Side-chain edits in a minibinder against a Vagococcus winged helix-turn-helix transcriptional regulator

Target regulator sequence: MAKNTCDVDLIHQEDVAFCKEEIEKVALESVLKKFKLIADEKRFKILYSLSLEKELCVCDIANILDSSIATASHHLQQLKKIGAVDHRQKGKMLYYSIKNQELVQLIQLGISLQEGE

Starting 90-residue minibinder: GLSASTKRRLRALLRAIVEAVPEEEDKKKKKKALKVFRKELKKLSEEELDALEMMLMEYRAENPDLSEEDFDEVLDAISEAAAAYEEENQ

In silico complex, binder last:
């Protein structure tokens, strides 16, 4: 791999070392997985809908997405695997709710960015 | 809808998956049943996958003491089949 062509005298070595140390403390794979999963139209819609309504059944979510139940369930399972949502059986249906409110805050910040443009 | 014969086969596979006990012989049967189940799911239409998902929810409602982990494995199998349909329609 090619090294960069930066002059060593122009590199702020203490700042570089500090940033590298701080980056190593971050579970990057875990964090990036969450970002990648919510950067999807259907999964974004699910999380936003659940932030507006405390709990929704899988059929409600399928209708919000204009999708099959199986497709909605697929995206819900992906969100469940990263700890974003949980489900519980309630009568004949599975109901989903937000488990990680910090991801909801992230979505709301993302929506607020559209106003800065 | 699922045909009566397909429903019977899938329900039998579902039982084999979710009613297995933690013994080596039952673990092998569960793993084999899951493999067959995934293969059967690939043959189903999107409407049939929806019918299956509704059947699974009904089954869990009737059997509330069964493992959540086992039910999530079945949901994952259905999820994989649904993802394949979504990719084909890109």
């Amino acid at each position: 791999m090619a090294k960069n062509t930066c002059d060593v005298d122009l590199i702020h070595q203490e700042d570089v070392a500090f940033c590298k140390e701080e980056i190593e403390k971050v579970a990057l794979e875990s964090v990036l997985k969450k970002f990648k999963l919510i950067a999807d139209e259907k999964r974004f819609k699910i999380l936003y809908s659940l932030s507006l309504e405390k709990e929704l059944c899988v059929c409600d979510i399928a209708n919000i997405l204009d999708s099959s139940i199986a497709t909605a369930s697929h995206h819900l399972q992906q969100l469940k695997k990263i700890g974003a949502v949980d489900h519980r059986q309630k009568g004949k249906m599975l109901y989903y709710s937000i488990k990680n409110q910090e991801l909801v805050q992230l979505i709301q910040l993302g929506i607020s960015l559209q106003e800065g443009e | 809808g699922l045909s009566a014969s397909t429903k019977r086969r899938l329900r039998a596979l579902l039982r084999a998956i979710v009613e297995a006990v933690p013994e080596e012989e039952d673990k092998k049967k569960k793993k084999k049943a899951l493999k067959v189940f995934r293969k059967e799911l690939k043959k189903l239409s999107e409407e049939e996958l929806d019918a299956l998902e509704m059947m699974l929810m009904e089954y869990r409602a009737e059997n509330p003491d069964l493992s959540e982990e086992d039910f999530d494995e079945v949901l994952d199998a259905i999820s994989e089949a649904a993802a394949a349909y979504e990719e084909e329609n890109q």

The target site combines a helical face, including Ile69, Ala70, Ser73, His74, Gln77, Lys80 and Lys81, with strands bearing His87, Gln89, Met93 and Leu94. The binder meets it with helices 3 and 4. All structures and binding outcomes here come from computation, not measurement. Each mutant is made from the best design so far, called the reference, and compared with it. Edited residues always belong to the binder.

1. Leu49Ser + Arg60His alters helix 3, where the leucine grazes target Ala70 and the arginine rests against target Gln89. Against the starting design, this mutant wins on predicted affinity and becomes the reference. Ser49 remains marginal, while His60 both packs and hydrogen-bonds with Gln89. That added bond plausibly explains the gain, although neither edit is tested alone.

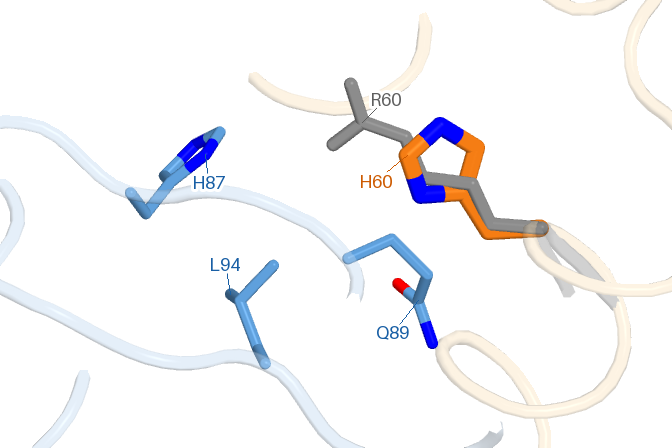
Arg60His near target His87, Gln89 and Leu94, with the old side chain gray, the new one orange and target residues blue. These views use one predicted model apiece and draw its polar contacts as dashes; the text goes by what most predictions agree on, which may be fewer bonds.

2. Leu75Met + Ser79Glu changes helix 4, where the leucine contacts target Gln77 and the serine target Ser73 and His74. The mutant is predicted to bind far less strongly than the reference. No reliable binding arrangement emerges, so crowding by the longer glutamate is only a conjecture.

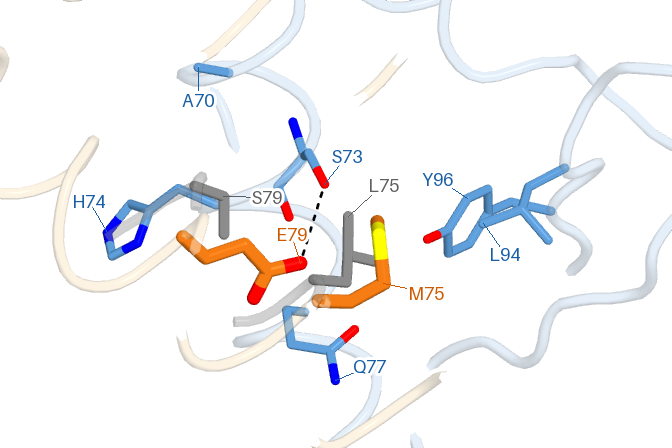
Leu75Met + Ser79Glu with target Ser73, His74 and Gln77.

3. Ala82Phe enlarges a helix 4 residue that only brushes target Ala70. The binder carrying it roughly matches the reference in modelled binding, and the edit is not kept. The ring reaches target Ala70, Thr71 and His74, but contacts with target His87 and Gln89 are lost elsewhere, perhaps cancelling the benefit.

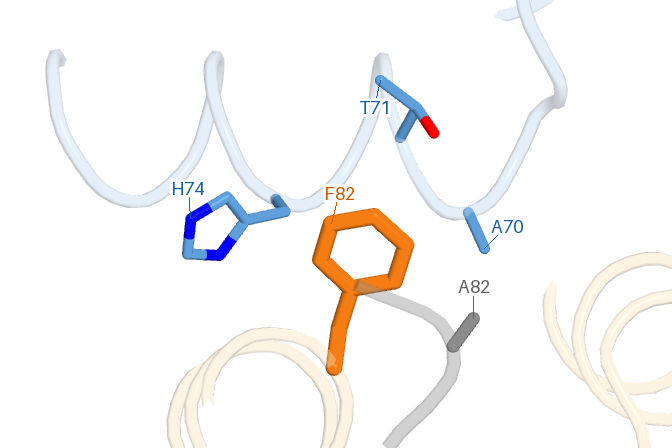
Ala82Phe with target Ala70, Thr71 and His74.

4. Glu58Arg + Glu80Ile replaces two peripheral glutamates, the first just reaching target Lys92, the second target His74 and Lys81. If these edits go ahead, the reference is expected to remain the better binder. Arg58 finds no stable partner, Ile80 only skims His74, and two hydrogen bonds to target Gln77 disappear. Removing negative charge near target lysines may be the cost.

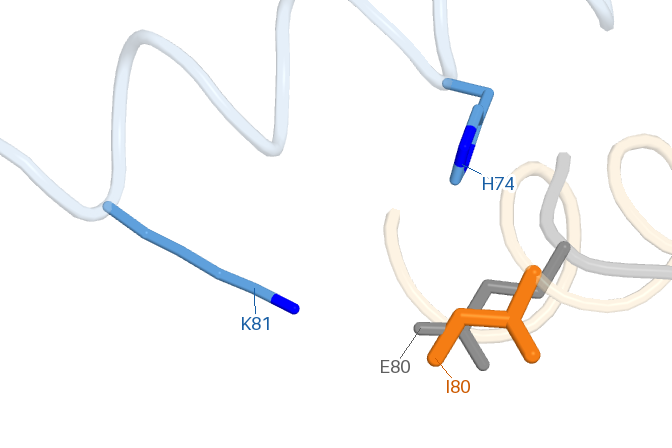
Glu80Ile with target His74 and Lys81.

5. Glu53Phe + Ala82Asp replaces a helix 3 glutamate that lies against target Ile69 and hydrogen-bonds to target Ser73, along with the alanine near target Ala70. Against the reference, the mutant loses heavily on predicted affinity. Phe53 contacts target Val58, Ile69 and Ser73, and Asp82 hydrogen-bonds to target Thr71, yet binder Met57, Asp72 and Ser79 each lose a contact. The bulky ring may disturb the surrounding fit, though the aspartate could also contribute.

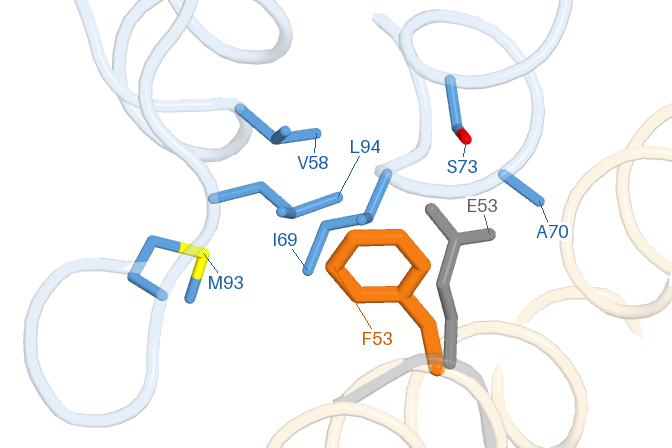
Glu53Phe with target Val58, Ile69 and Ser73.

6. Glu24Thr + Met57Ile changes a loop residue without a regular target partner and a helix 3 methionine touching target Val58 and Leu94. The mutant is computed to bind more strongly than the reference, and both edits are carried forward. Ile57 keeps the backbone hydrogen bond to target Gln89 and nestles against target Lys92, Met93 and Leu94, while binder Glu58 gains a salt bridge to Lys92. Since Thr24 makes no lasting contact, the branched isoleucine's fit is the likelier cause.

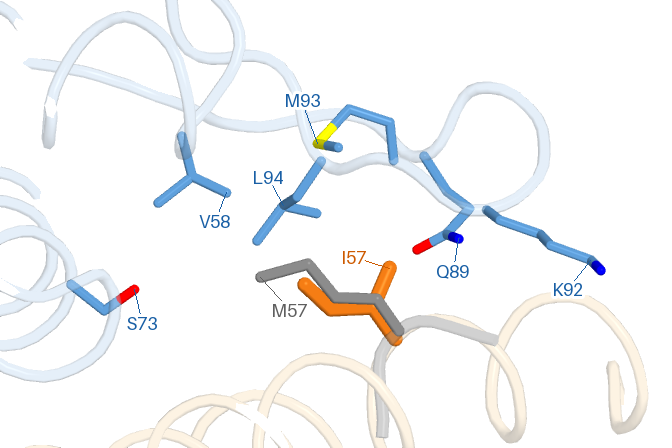
Met57Ile with target Val58, Lys92, Met93 and Leu94.

7. Ile57Lys + Ala61Gln exchanges that isoleucine and an alanine lightly touching target Gln89 and Gly91. The resulting binder falls far below the reference in predicted binding. Gln61 hydrogen-bonds to the Gly91 backbone, but Lys57 retains only target Leu94 as a packing partner, and binder Met54 parts from target Ile69 and Met93. A charge probably suits this largely nonpolar patch poorly.

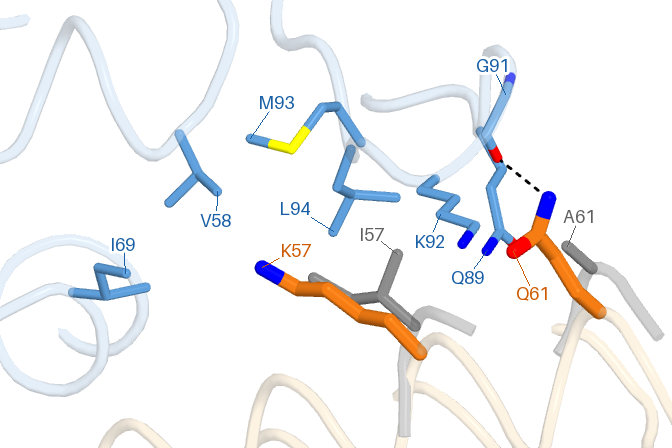
Ile57Lys + Ala61Gln with target Gln89, Gly91, Met93 and Leu94.

8. Ile57Leu + Asp76Tyr alters the same isoleucine and a helix 4 aspartate that hydrogen-bonds to target Gln77 and pairs with target Lys81. With these edits, the reference is expected to be much the better binder. Leu57 keeps its backbone bond but packs only against target Leu94, while Tyr76 lies against target His74, Gln77 and Lys81 without either polar link. Altered branching, lost charge or both may be responsible.

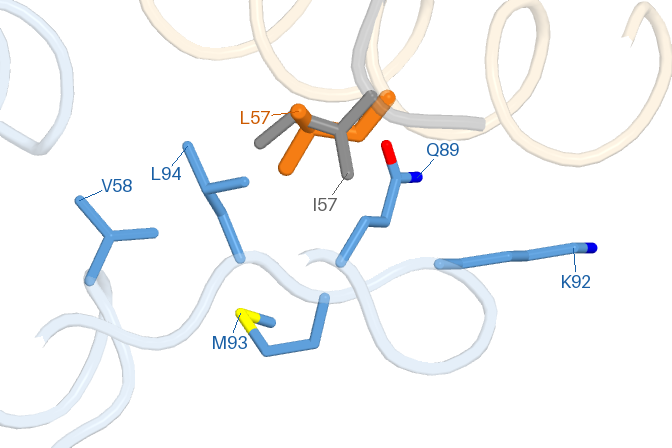
Ile57Leu with target Lys92, Met93 and Leu94.

9. Asp50Trp + Glu68Leu removes two acids. The helix 3 aspartate sits against target Ser68 and Ile69 and hydrogen-bonds to the backbone of target Ile69 and Ala70, while the glutamate grazes target His87. Against the reference, the mutant loses by a wide margin on computed affinity. It cannot be placed on the target with confidence. Aspartate probably caps the exposed backbone amides at the start of the target helix, which tryptophan cannot do.

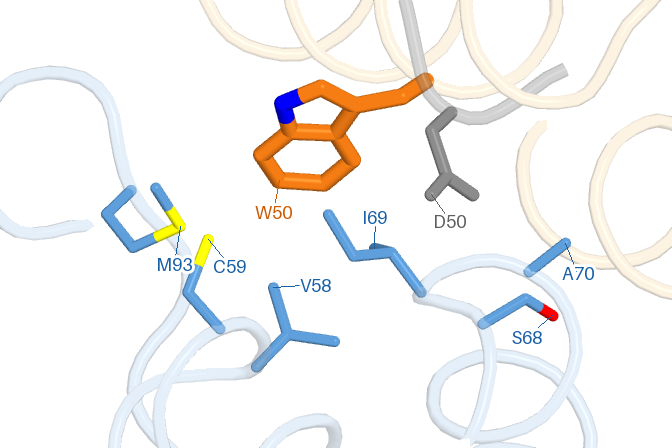
Asp50Trp with target Ser68, Ile69 and Ala70.

10. Glu53Gly + Glu86Pro replaces the glutamate contacting target Ile69 and Ser73 and another, in helix 4, that hydrogen-bonds to target Thr71. The mutant is predicted to bind less strongly than the reference. Neither new residue holds a target contact, and both tend to destabilize helices, so either may contribute.

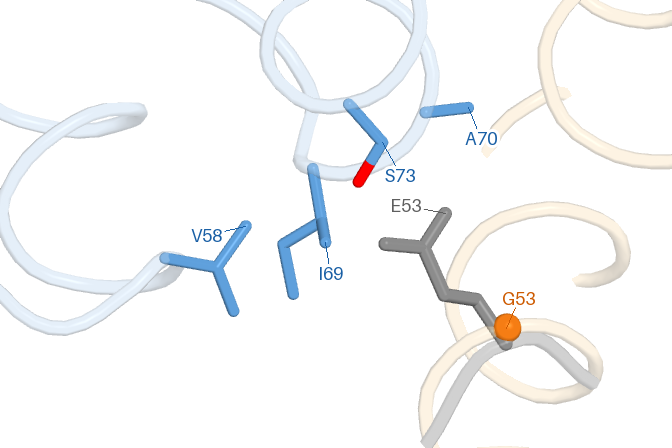
Glu53Gly with target Ile69, Ala70 and Ser73.

11. Asp50Gln alone changes the aspartate bonded to the backbone of target Ile69 and Ala70. This binder greatly underperforms the reference in modelled binding. Gln50 still touches Ile69 but makes neither hydrogen bond. The isolated edit suggests that the site needs the short, charged carboxylate, and that polarity is not enough.

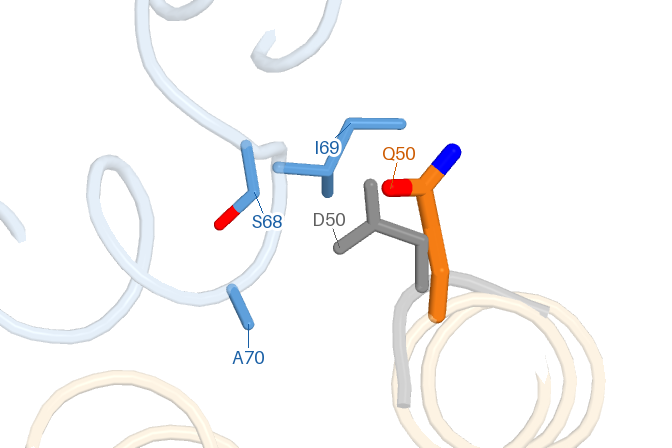
Asp50Gln with target Ser68, Ile69 and Ala70.

12. Ile57Tyr + Leu75Tyr replaces the isoleucine lying against target Lys92, Met93 and Leu94 and the leucine against target Gln77. If both are made, the reference is predicted to be the better binder by far. Tyr57 loses Lys92, whereas Tyr75 adds packing and hydrogen bonds to target Ser73 and Tyr96. These contacts do not readily explain so large a loss.

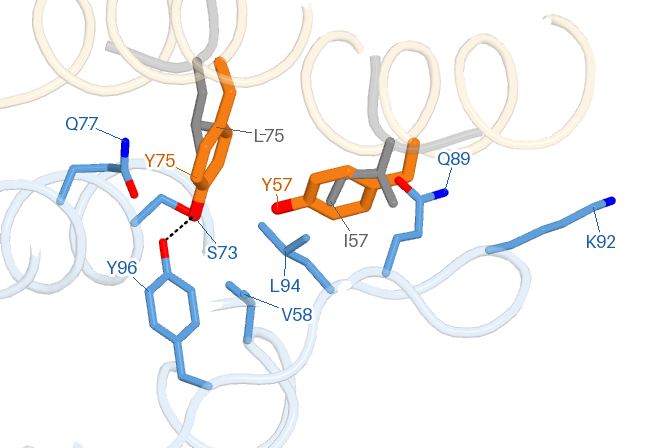
Ile57Tyr + Leu75Tyr with target Ser73, Gln77, Leu94 and Tyr96.

13. Asp50Leu + Asp76Asn neutralizes the aspartate at the target Ile69 and Ala70 backbone and the one engaging target Gln77 and Lys81. Against the reference, the mutant loses severely on predicted affinity. The modelled complex is too uncertain to interpret, but leucine cannot cap a helix with its side chain, nor asparagine form a salt bridge, so two anchors are probably weakened.

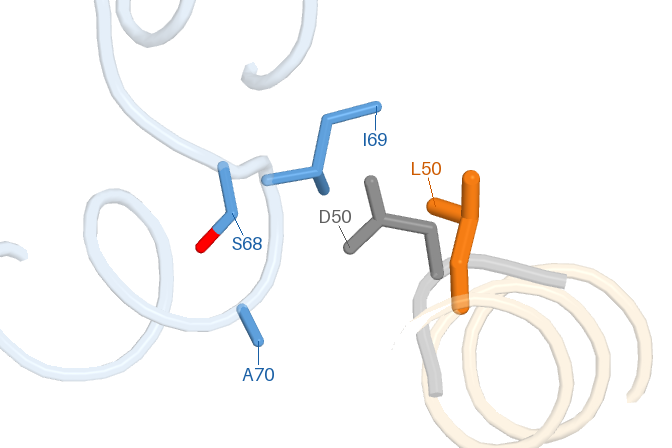
Asp50Leu with target Ser68, Ile69 and Ala70.

14. Asp50Met + Glu53Leu makes both acids beside target Ile69 hydrophobic. The mutant is computed to bind much less strongly than the reference. Both new residues touch Ile69, and Leu53 also reaches target Ala70, but the acids' hydrogen bonds are gone. Given the Asp50Gln result, losing the aspartate could suffice, leaving the effect of Leu53 unresolved.

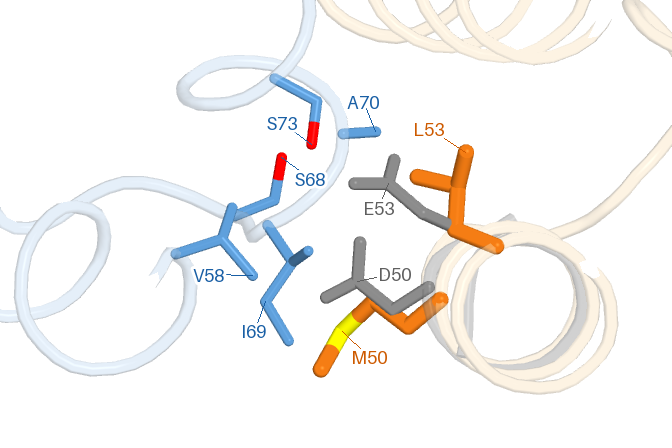
Asp50Met + Glu53Leu with target Ser68, Ile69, Ala70 and Ser73.

15. Glu53Val alone replaces the glutamate that contacts target Ile69 and hydrogen-bonds to target Ser73. The binder carrying it outperforms the reference in predicted binding and takes its place. Val53 gives up the hydrogen bond and sits against target Ile69 and Ala70. A compact hydrophobic group probably suits these nonpolar neighbours and avoids the cost of partly burying a charge.

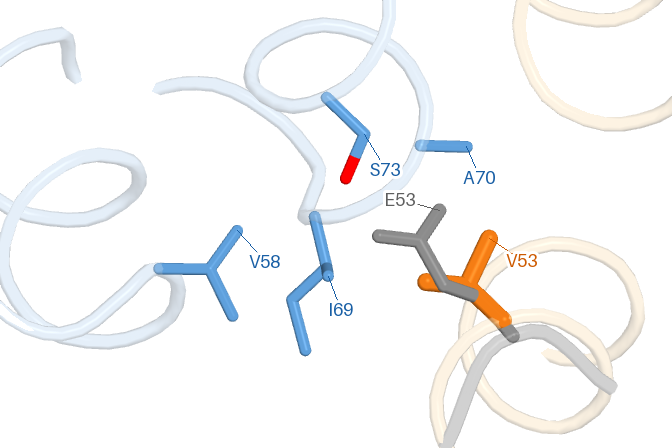
Glu53Val with target Ile69, Ala70 and Ser73.

16. Ala4Lys + Glu73Gly changes residues in helices 1 and 4 that have no persistent target partner. With these edits, the mutant is expected to be roughly the reference's equal as a binder, and it is not kept. Neither new residue engages the target, which probably explains the tie.

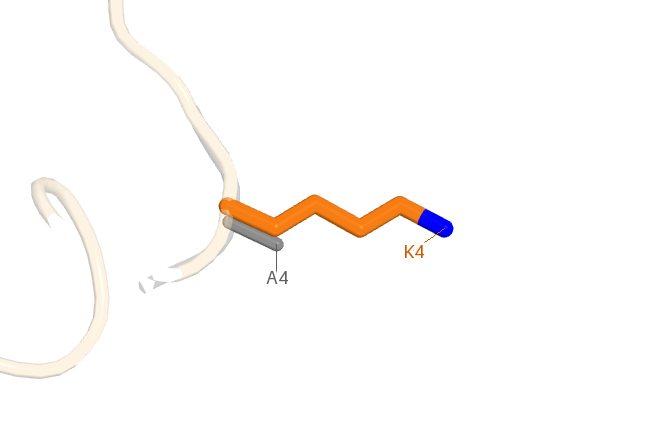
Ala4Lys, with no target residue close enough to be drawn.

17. Ile57Asp + Ser79Trp replaces the isoleucine, now against target Met93 and Leu94, and the serine against target Ser73 and His74. The mutant is predicted to bind far less strongly than the reference. The binder shifts, with Asp57 touching only Leu94 and losing the backbone bond to target Gln89, while Trp79 meets target Ala70 and His74. Charge on a nonpolar patch and bulk at a close approach may both disrupt the fit.

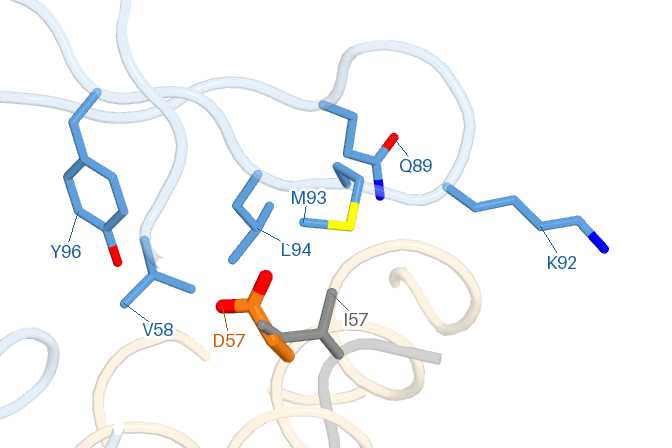
Ile57Asp with target Gln89, Met93 and Leu94.

The best design overall is mutant 15, which carries Glu24Thr + Leu49Ser + Glu53Val + Met57Ile + Arg60His. It is predicted to bind far better than the starting design, with a confidently modelled interface.

Final sequence: GLSASTKRRLRALLRAIVEAVPETEDKKKKKKALKVFRKELKKLSEEESDALVMMLIEYHAENPDLSEEDFDEVLDAISEAAAAYEEENQ

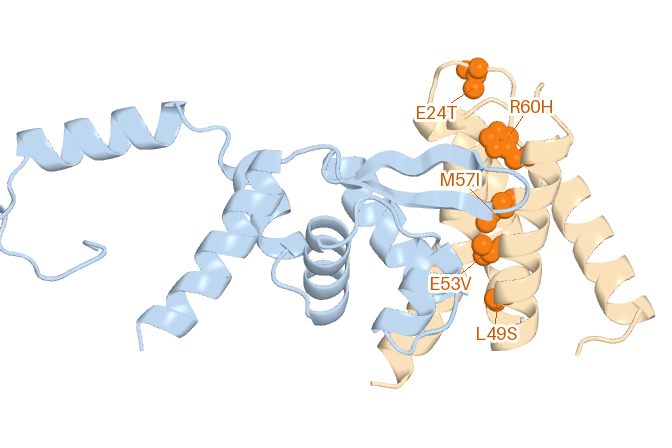
The final complex, with the target pale blue, the binder pale orange and side chains that differ from the start as orange spheres.

On binder helix 3, the predictions favor aspartate at 50, bonded to the backbone of target Ile69 and Ala70, and compact, branched hydrophobic residues at 53 and 57. Histidine at 60 adds a hydrogen bond to target Gln89, and glutamate at 58 pairs with target Lys92. Of these preferences, only Asp50 and Val53 rest on isolated edits.

On helix 4, the favored design keeps Asp72 and Asp76 opposite target Lys80 and Lys81, Phe71 against target His87 and Leu94, Leu75 against target Gln77, and a small residue at 79. The predictions argue against replacing Asp50 and, more tentatively, against charge at 57, glycine at 53, aromatic bulk at 53, 57, 75 or 79, and removing acids that face target lysines.